Mutating a minibinder against rice ORR29

The target was the response regulatory domain of the two-component response regulator ORR29 from Oryza sativa subsp. japonica.

Target sequence: SAMVIDEDKCHADSTSYMLSAELNFSVTVFTSPIKALDFLQNHAEGVDLVLADVHMEEMNGFDFLKVARELHKSIQVIMMSTETTMYTMKRCVKLGAQFLVNKPLDAGTIKNLWQYVD

Starting minibinder sequence: SEEEREIYARAERLYREMMELVERMEISEEDREALREFLREQRASGLKYFIALLFIPGFDVEEYVRRLARRYRRLRQ

In silico complex, binder last:
């Protein structure tokens, strides 16, 4: 199963729909990174992949990534951003993310996420 | 910048190394062609995929390619 965290409800739902349609994932959506972290404390064994926005006002995506990785070191996180500069990519991956994808996500990007799920 | 150009060059070399590993693997020709297509597709989209791999601490390209093949096979089952 997968988890999507994006404070923009419309983008979060769109991402969720594509994951379900293209990869047949069971998807849980959060618009609050803090609530997502609370969920992970209690349910992380069931989450194979997390897609999280870099730019969140409640808690920026880099801080979310750090905490999520501390909770579950094996969790696979893909960051999402409208800005996919080399600096941002390097920062995400060094903090433990698997990749950084450009928003808005297209079907091709979603279809390639198979590589991050066992 | 020159740093950026070097990173792109390293990413291109990584792509070629991964393609060579795919050619040497003991896998079906169906799986081999699928992995070729995947890697070509990532290269054609720019080098972002390979650049991300360069930044992974302790990255082991052989282990990574074997994992891709394993996950691809699972996807097709």
């Amino acid at each position: 199963s997968a988890m999507v965290i994006d404070e923009d409800k419309c983008h979060a739902d769109s991402t969720s729909y594509m994951l379900s349609a293209e990869l047949n994932f069971s998807v849980t959506v959060f618009t609050s990174p803090i609530k997502a972290l609370d969920f992970l404390q209690n349910h992380a064994e069931g989450v194979d992949l997390v897609l999280a926005d870099v730019h969140m006002e409640e808690m920026n995506g880099f801080d979310f990534l750090k905490v999520a990785r501390e909770l579950h070191k094996s969790i696979q996180v893909i960051m999402m951003s409208t800005e996919t500069t080399m600096y941002t990519m390097k920062r995400c991956v060094k903090l433990g993310a698997q990749f950084l994808v450009n928003k808005p996500l297209d079907a091709g990007t979603i279809k390639n996420l198979w590589q991050y799920v066992d | 910048s020159e740093e950026e150009r070097e990173i792109y060059a390293r990413a291109e070399r990584l792509y070629r190394e991964m393609m060579e590993l795919v050619e040497r693997m003991e896998i079906s020709e169906e799986d081999r062609e699928a992995l070729r297509e995947f890697l070509r597709e990532q290269r054609a989209s720019g080098l972002k995929y390979f650049i991300a791999l360069l930044f992974i601490p302790g990255f082991d390209v052989e282990e990574y390619v074997r994992r891709l093949a394993r996950r691809y096979r699972r996807l097709r089952q």

Every structure and binding outcome here was predicted from a model of the interface, not measured.

Design 1. We began with two binder mutations, K to Y at position 48 in helix 3 and A to L at position 69 in helix 4. K48 had hydrogen-bonded to target T84, while A69 had no lasting contact. The complex was likely no tighter or looser than before, so the starting binder remained the parent sequence, the best so far. Y48 bonded to the backbone of target T84 and lay against T84, M89 and F99, with no evident payoff. L69 stayed out of the interface.

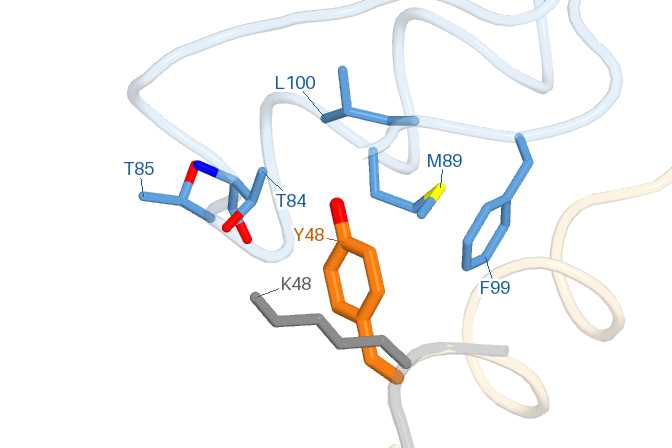
K to Y at position 48, with the old side chain gray, the new one orange, and target residues including T84, M89 and F99 blue. Dashes in these pictures mark polar contacts in a single prediction; only those that persist from model to model count as bonds in the text.

Design 2. Next came L to N at position 68, where the helix 4 leucine had rested on target W114 and Q115. With this mutation, the binder was predicted to grip the target worse, and the parent sequence stayed. The variant could not be placed reliably, but a polar amide was plausibly a poor substitute for leucine beside a tryptophan ring.

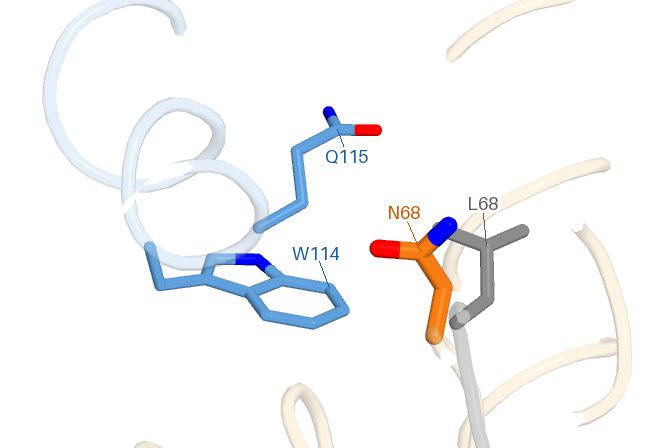
L to N at position 68, beside target W114 and Q115.

Design 3. This design paired Q to K at position 42 in helix 2 with L to V at position 75 in helix 4. Q42 had grazed target N112, and L75 had leaned on target W114. The pair was likely detrimental to binding and was dropped. No dependable arrangement of the complex emerged. Valine may have been too short to reach W114, though the new lysine could also have been responsible.

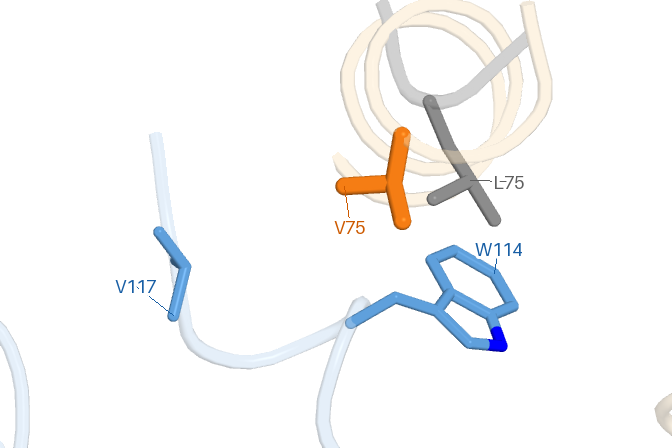
L to V at position 75, overlaid on the parent's pose, with target W114 and V117.

Design 4. In helix 1, E to V at position 4 replaced a glutamate that had touched target M86. The mutation appeared to impair predicted binding and was not kept. The binder's placement became uncertain, and the contacts did not explain the loss, since valine would ordinarily suit a methionine neighbor.

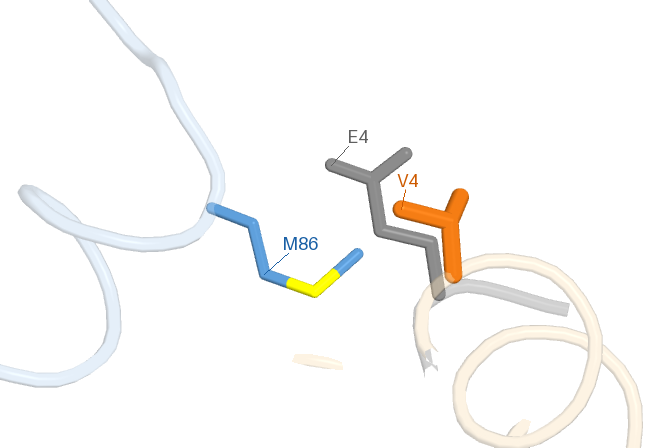
E to V at position 4, overlaid on the parent's pose, with target M86.

Design 5. Here we had F to Q at position 55 and R to F at position 71. F55, in helix 3, had covered target M86, M89, K90 and V93. R71, in helix 4, had lain along target W114, Q115 and Y116, bonding to the Q115 backbone and forming a salt bridge with D118. Together the mutations likely disfavored complex formation, so the parent sequence stood. With no trustworthy structure, lost nonpolar packing and lost polar bonds were both possible causes.

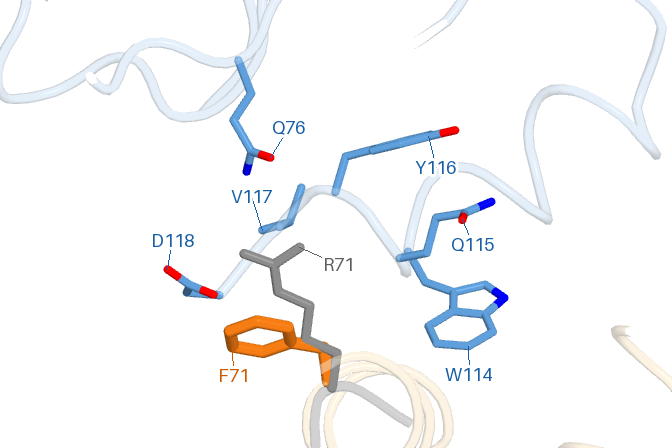
R to F at position 71, overlaid on the parent's pose, with target Q76 and W114 through D118.

Design 6. The only mutation was L to F at position 75, whose leucine had contacted target W114. Benchmarked against the parent sequence, this variant ranked far higher for predicted binding and took its place. F75 still met W114 and also reached target L23, suggesting that the larger ring filled a nonpolar space that leucine had left open. Elsewhere, binder F38 gained contact with target Q115, and binder E4 lost contact with target M86.

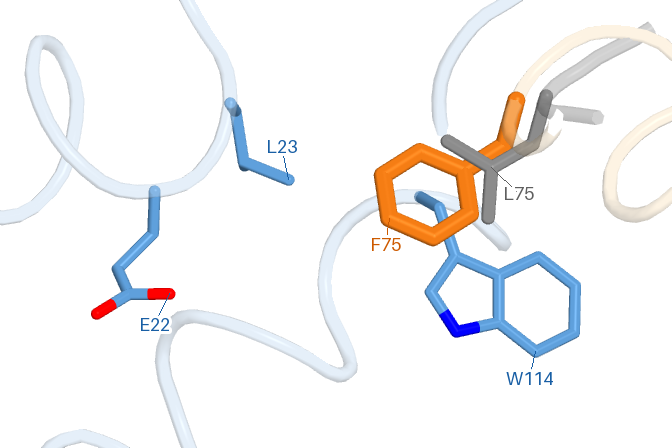
L to F at position 75, near target E22, L23 and W114.

Design 7. In helix 3, Y to F at position 49 altered a tyrosine that had sat against target F99 and Q115 and hydrogen-bonded to the latter. The complex was likely about as tight as with the parent sequence, which was retained. F49 kept only the F99 contact, so the hydroxyl's bond seemed to contribute little.

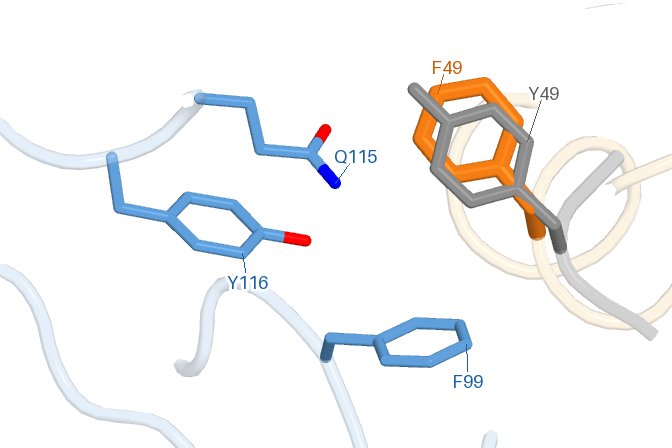
Y to F at position 49, near target F99, Q115 and Y116.

Design 8. This design combined F to M at position 55 with R to E at position 71. F55 had covered the target patch around M89, while R71 by now ran along target W114 through D118. With these mutations, the binder was expected to grip far worse, and both were discarded. No convincing binding geometry was found. Glutamate may have been repelled by target D118, but its effect could not be separated from losing the F55 ring.

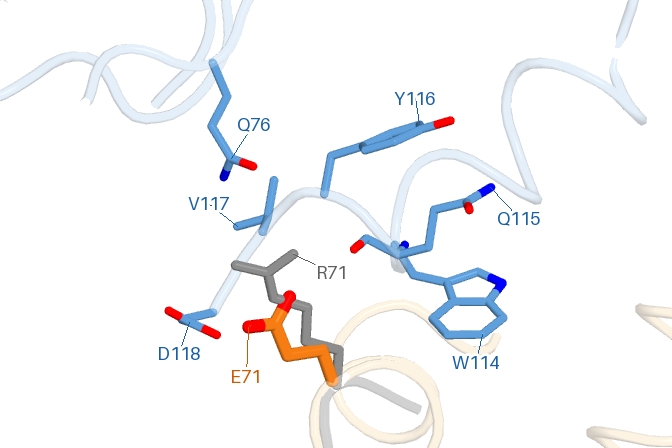
R to E at position 71, overlaid on the parent's pose, with target Q76 and W114 through D118.

Design 9. Then came F to T at position 55 and R to H at position 74. F55 had met target M86, M89, K90 and V93, and R74, in helix 4, had bonded to the backbone of target D118. The pair was likely very detrimental to binding and was set aside. The new contacts were unresolved. Small, polar threonine probably covered that patch poorly, although the histidine may have contributed.

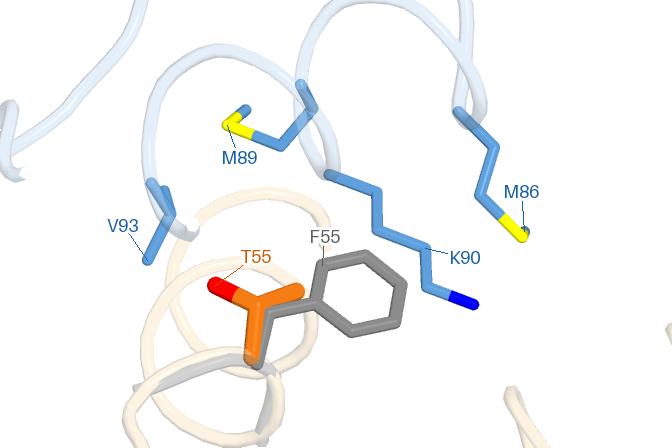
F to T at position 55, overlaid on the parent's pose, with target M86, M89, K90 and V93.

Design 10. We next saw I to R at position 56, in a loop, and R to Y at position 70, in helix 4. I56 had touched target V93, and R70 had formed a salt bridge with target D118. The mutations appeared to have little effect on predicted binding, leaving the parent sequence in place. R56 kept the V93 contact and bonded to the side chain and backbone of target Q98. Y70 only brushed D118, and binder Y49 lost contact with target F99, so gains and losses may have cancelled.

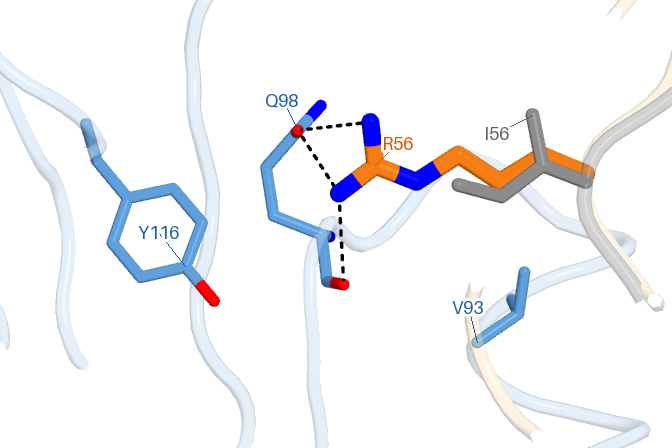
I to R at position 56, near target V93, Q98 and Y116.

Design 11. The mutations were A to P at position 52 and L to V at position 68. A52 had nestled against target M89 and F99, and L68 against target W114. The combination likely disfavored complex formation strongly and was rejected. Both new residues kept those partners, yet binder F38 lost target N112 and Q115, and binder Y49 lost its bond to Q115. Proline may have distorted helix 3, or the shorter valine may have shifted how helix 4 sat.

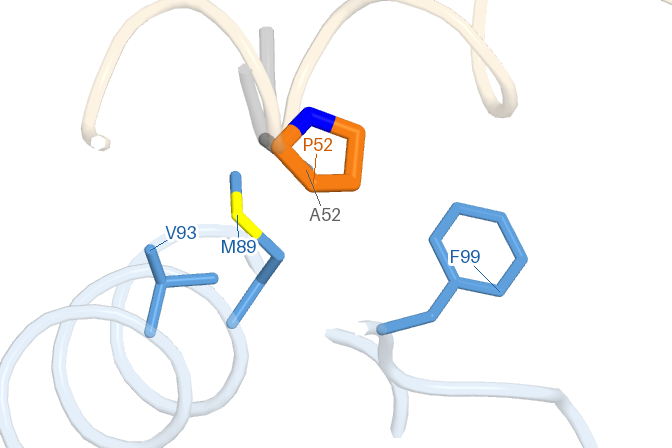
A to P at position 52, near target M89, V93 and F99.

Design 12. R to H at position 71 came alone, replacing the arginine that had spanned target W114 through D118 and bonded to Q115 and D118. Against the parent sequence, the variant ranked far lower for predicted binding and went no further. Its position on the target was uncertain. A short, polar, mostly uncharged ring probably reproduced neither arginine's extended packing nor its bonds.

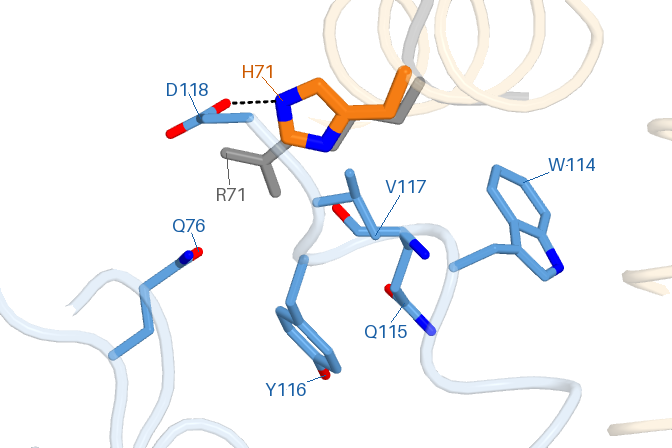
R to H at position 71, overlaid on the parent's pose, with target Q76 and W114 through D118.

Design 13. This design joined Y to L at position 49 with Y to W at position 72. Y49 had engaged target F99 and Q115, and Y72, in helix 4, had rested on target W114. The complex was likely tighter than before, and this became the parent sequence. L49 only skimmed target F99, Q115 and Y116, with no hydrogen bond, while W72 stayed on W114. A broader ring against W114 was a plausible source of the gain, but neither mutation was tested alone.

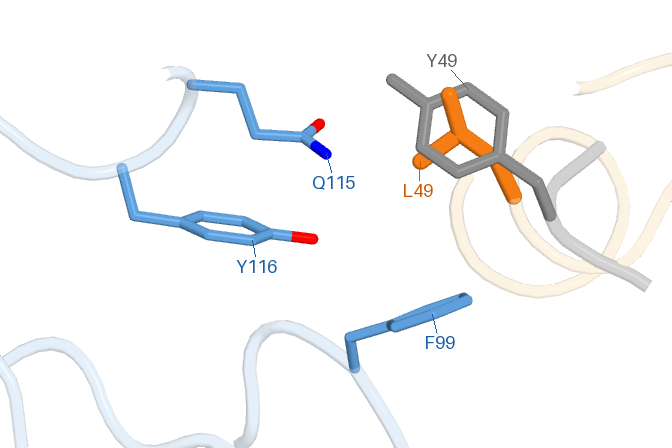
Y to L at position 49, near target F99, Q115 and Y116.

Design 14. Here K to R at position 48 accompanied R to L at position 71. K48 had been touching target F99, and R71 had held its contacts from target W114 through D118. With both mutations, the binder was predicted to grip about the same, and neither was adopted. R48 met target M89 and F99 and bonded to the L100 backbone. L71 lost the polar bonds but still lay against target W114, Q115 and D118. Leucine's nonpolar packing may have sufficed where histidine's had not, or R48 may have offset a loss.

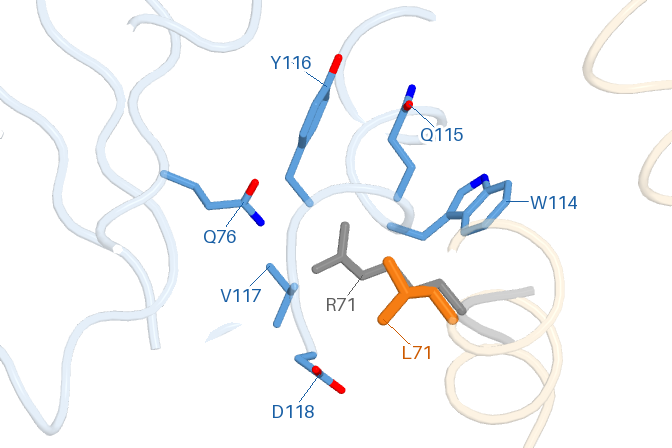
R to L at position 71, with target Q76 and W114 through D118.

Design 15. Q to F at position 42 replaced the glutamine that had only just reached target N112. The mutation was likely neutral for binding, so the parent sequence was unchanged. F42 settled against target F99 and N112, and the contacts did not reveal why this added nothing.

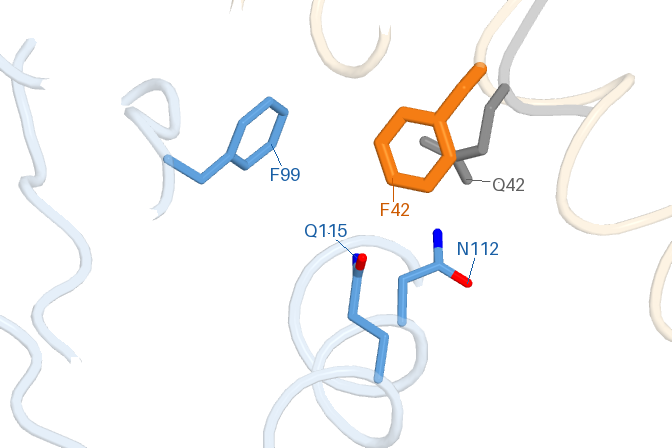
Q to F at position 42, near target F99, N112 and Q115.

Design 16. Helix 3 received L to W at position 49 and I to V at position 51. L49 had lightly touched target F99, Q115 and Y116, and I51 had pressed on target M86. The pair appeared to improve predicted binding, giving a new parent sequence. W49 packed against F99 and Q115 and hydrogen-bonded to Q115, while V51 scarcely reached M86. Binder E41 gained a bond to target N112, binder K48 left target F99, and binder Y64 lost its bond to target Q115. The indole probably filled the site better than leucine, though its contribution was not isolated.

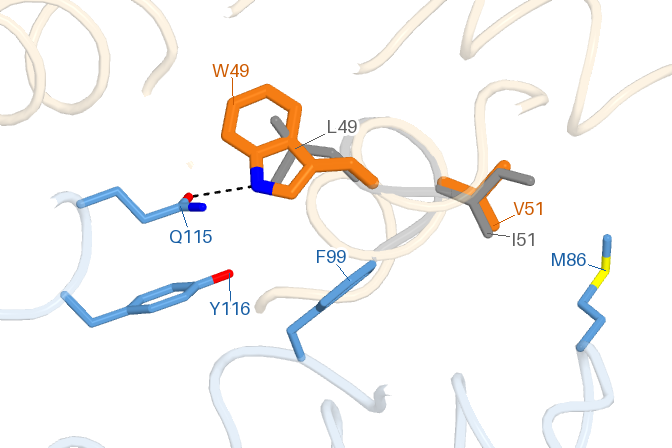
L to W at position 49 and I to V at position 51, with target M86, F99, Q115 and Y116.

Design 17. E to Y at position 12, in helix 1, came with K to R at position 48. E12 had no stable target partner, and K48 had bonded to the side chain and backbone of target T84. The mutations likely left complex formation unaffected and were not carried forward. Y12 found no partner either. R48 lay against target T84, M89 and F99 and bonded to the L100 backbone, apparently an even trade.

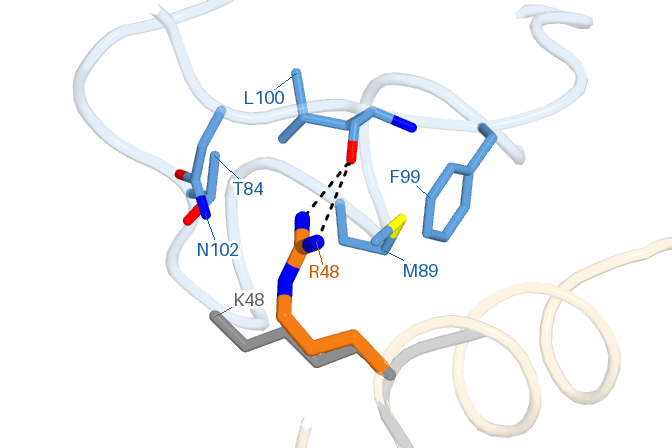
K to R at position 48, near target T84, M89, F99 and L100.

Design 18. This design carried L to N at position 68 and F to L at position 75. L68 had contacted target W114 and Q115, and F75 had bridged target L23 and W114. Compared with the parent sequence, the variant ranked far lower for predicted binding and was dropped. It gave no reliable structure, but designs 2 and 6 suggested that each mutation weakened the nonpolar cover around W114.

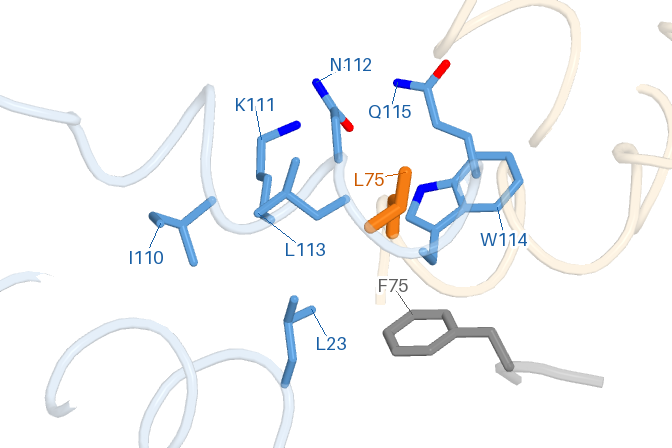
F to L at position 75, overlaid on the parent's pose, with target residues including L23, W114 and Q115.

The best overall was design 16, predicted to bind far better than the start. It carried Y to W at position 49, I to V at position 51, Y to W at position 72 and L to F at position 75.

Final sequence: SEEEREIYARAERLYREMMELVERMEISEEDREALREFLREQRASGLKWFVALLFIPGFDVEEYVRRLARRWRRFRQ

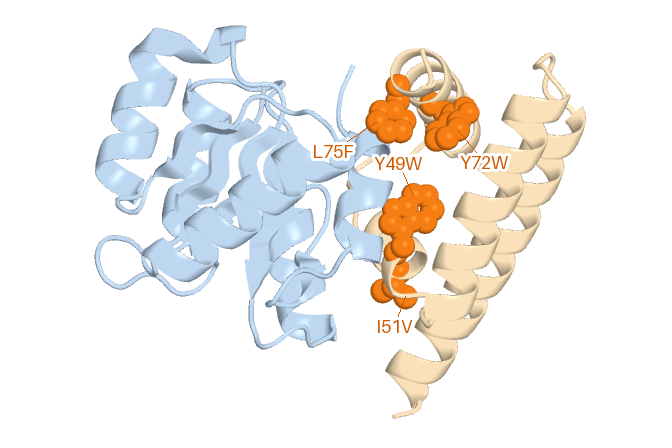
The whole final complex, with the target pale blue, the binder pale orange and side chains that differ from the start as orange spheres.

Above all, the predictions favored large nonpolar side chains around target W114, supplied by binder F38, L68, W72 and F75, with F75 also reaching target L23. On the target surface formed by M86, M89, V93 and F99, the favored binder placed tryptophan at position 49, alanine at 52 and phenylalanine at 55, although the evidence for each came from paired mutations. At binder position 71, arginine suited target W114 through D118, and leucine was tolerated alongside binder R48.

The predictions argued against asparagine at binder position 68, histidine at 71 and valine at 4, and against the combinations that removed F55, shrank position 75 or put proline in helix 3. Extra contacts from binder positions 42, 48 and 56 brought no predicted gain in the designs that made them.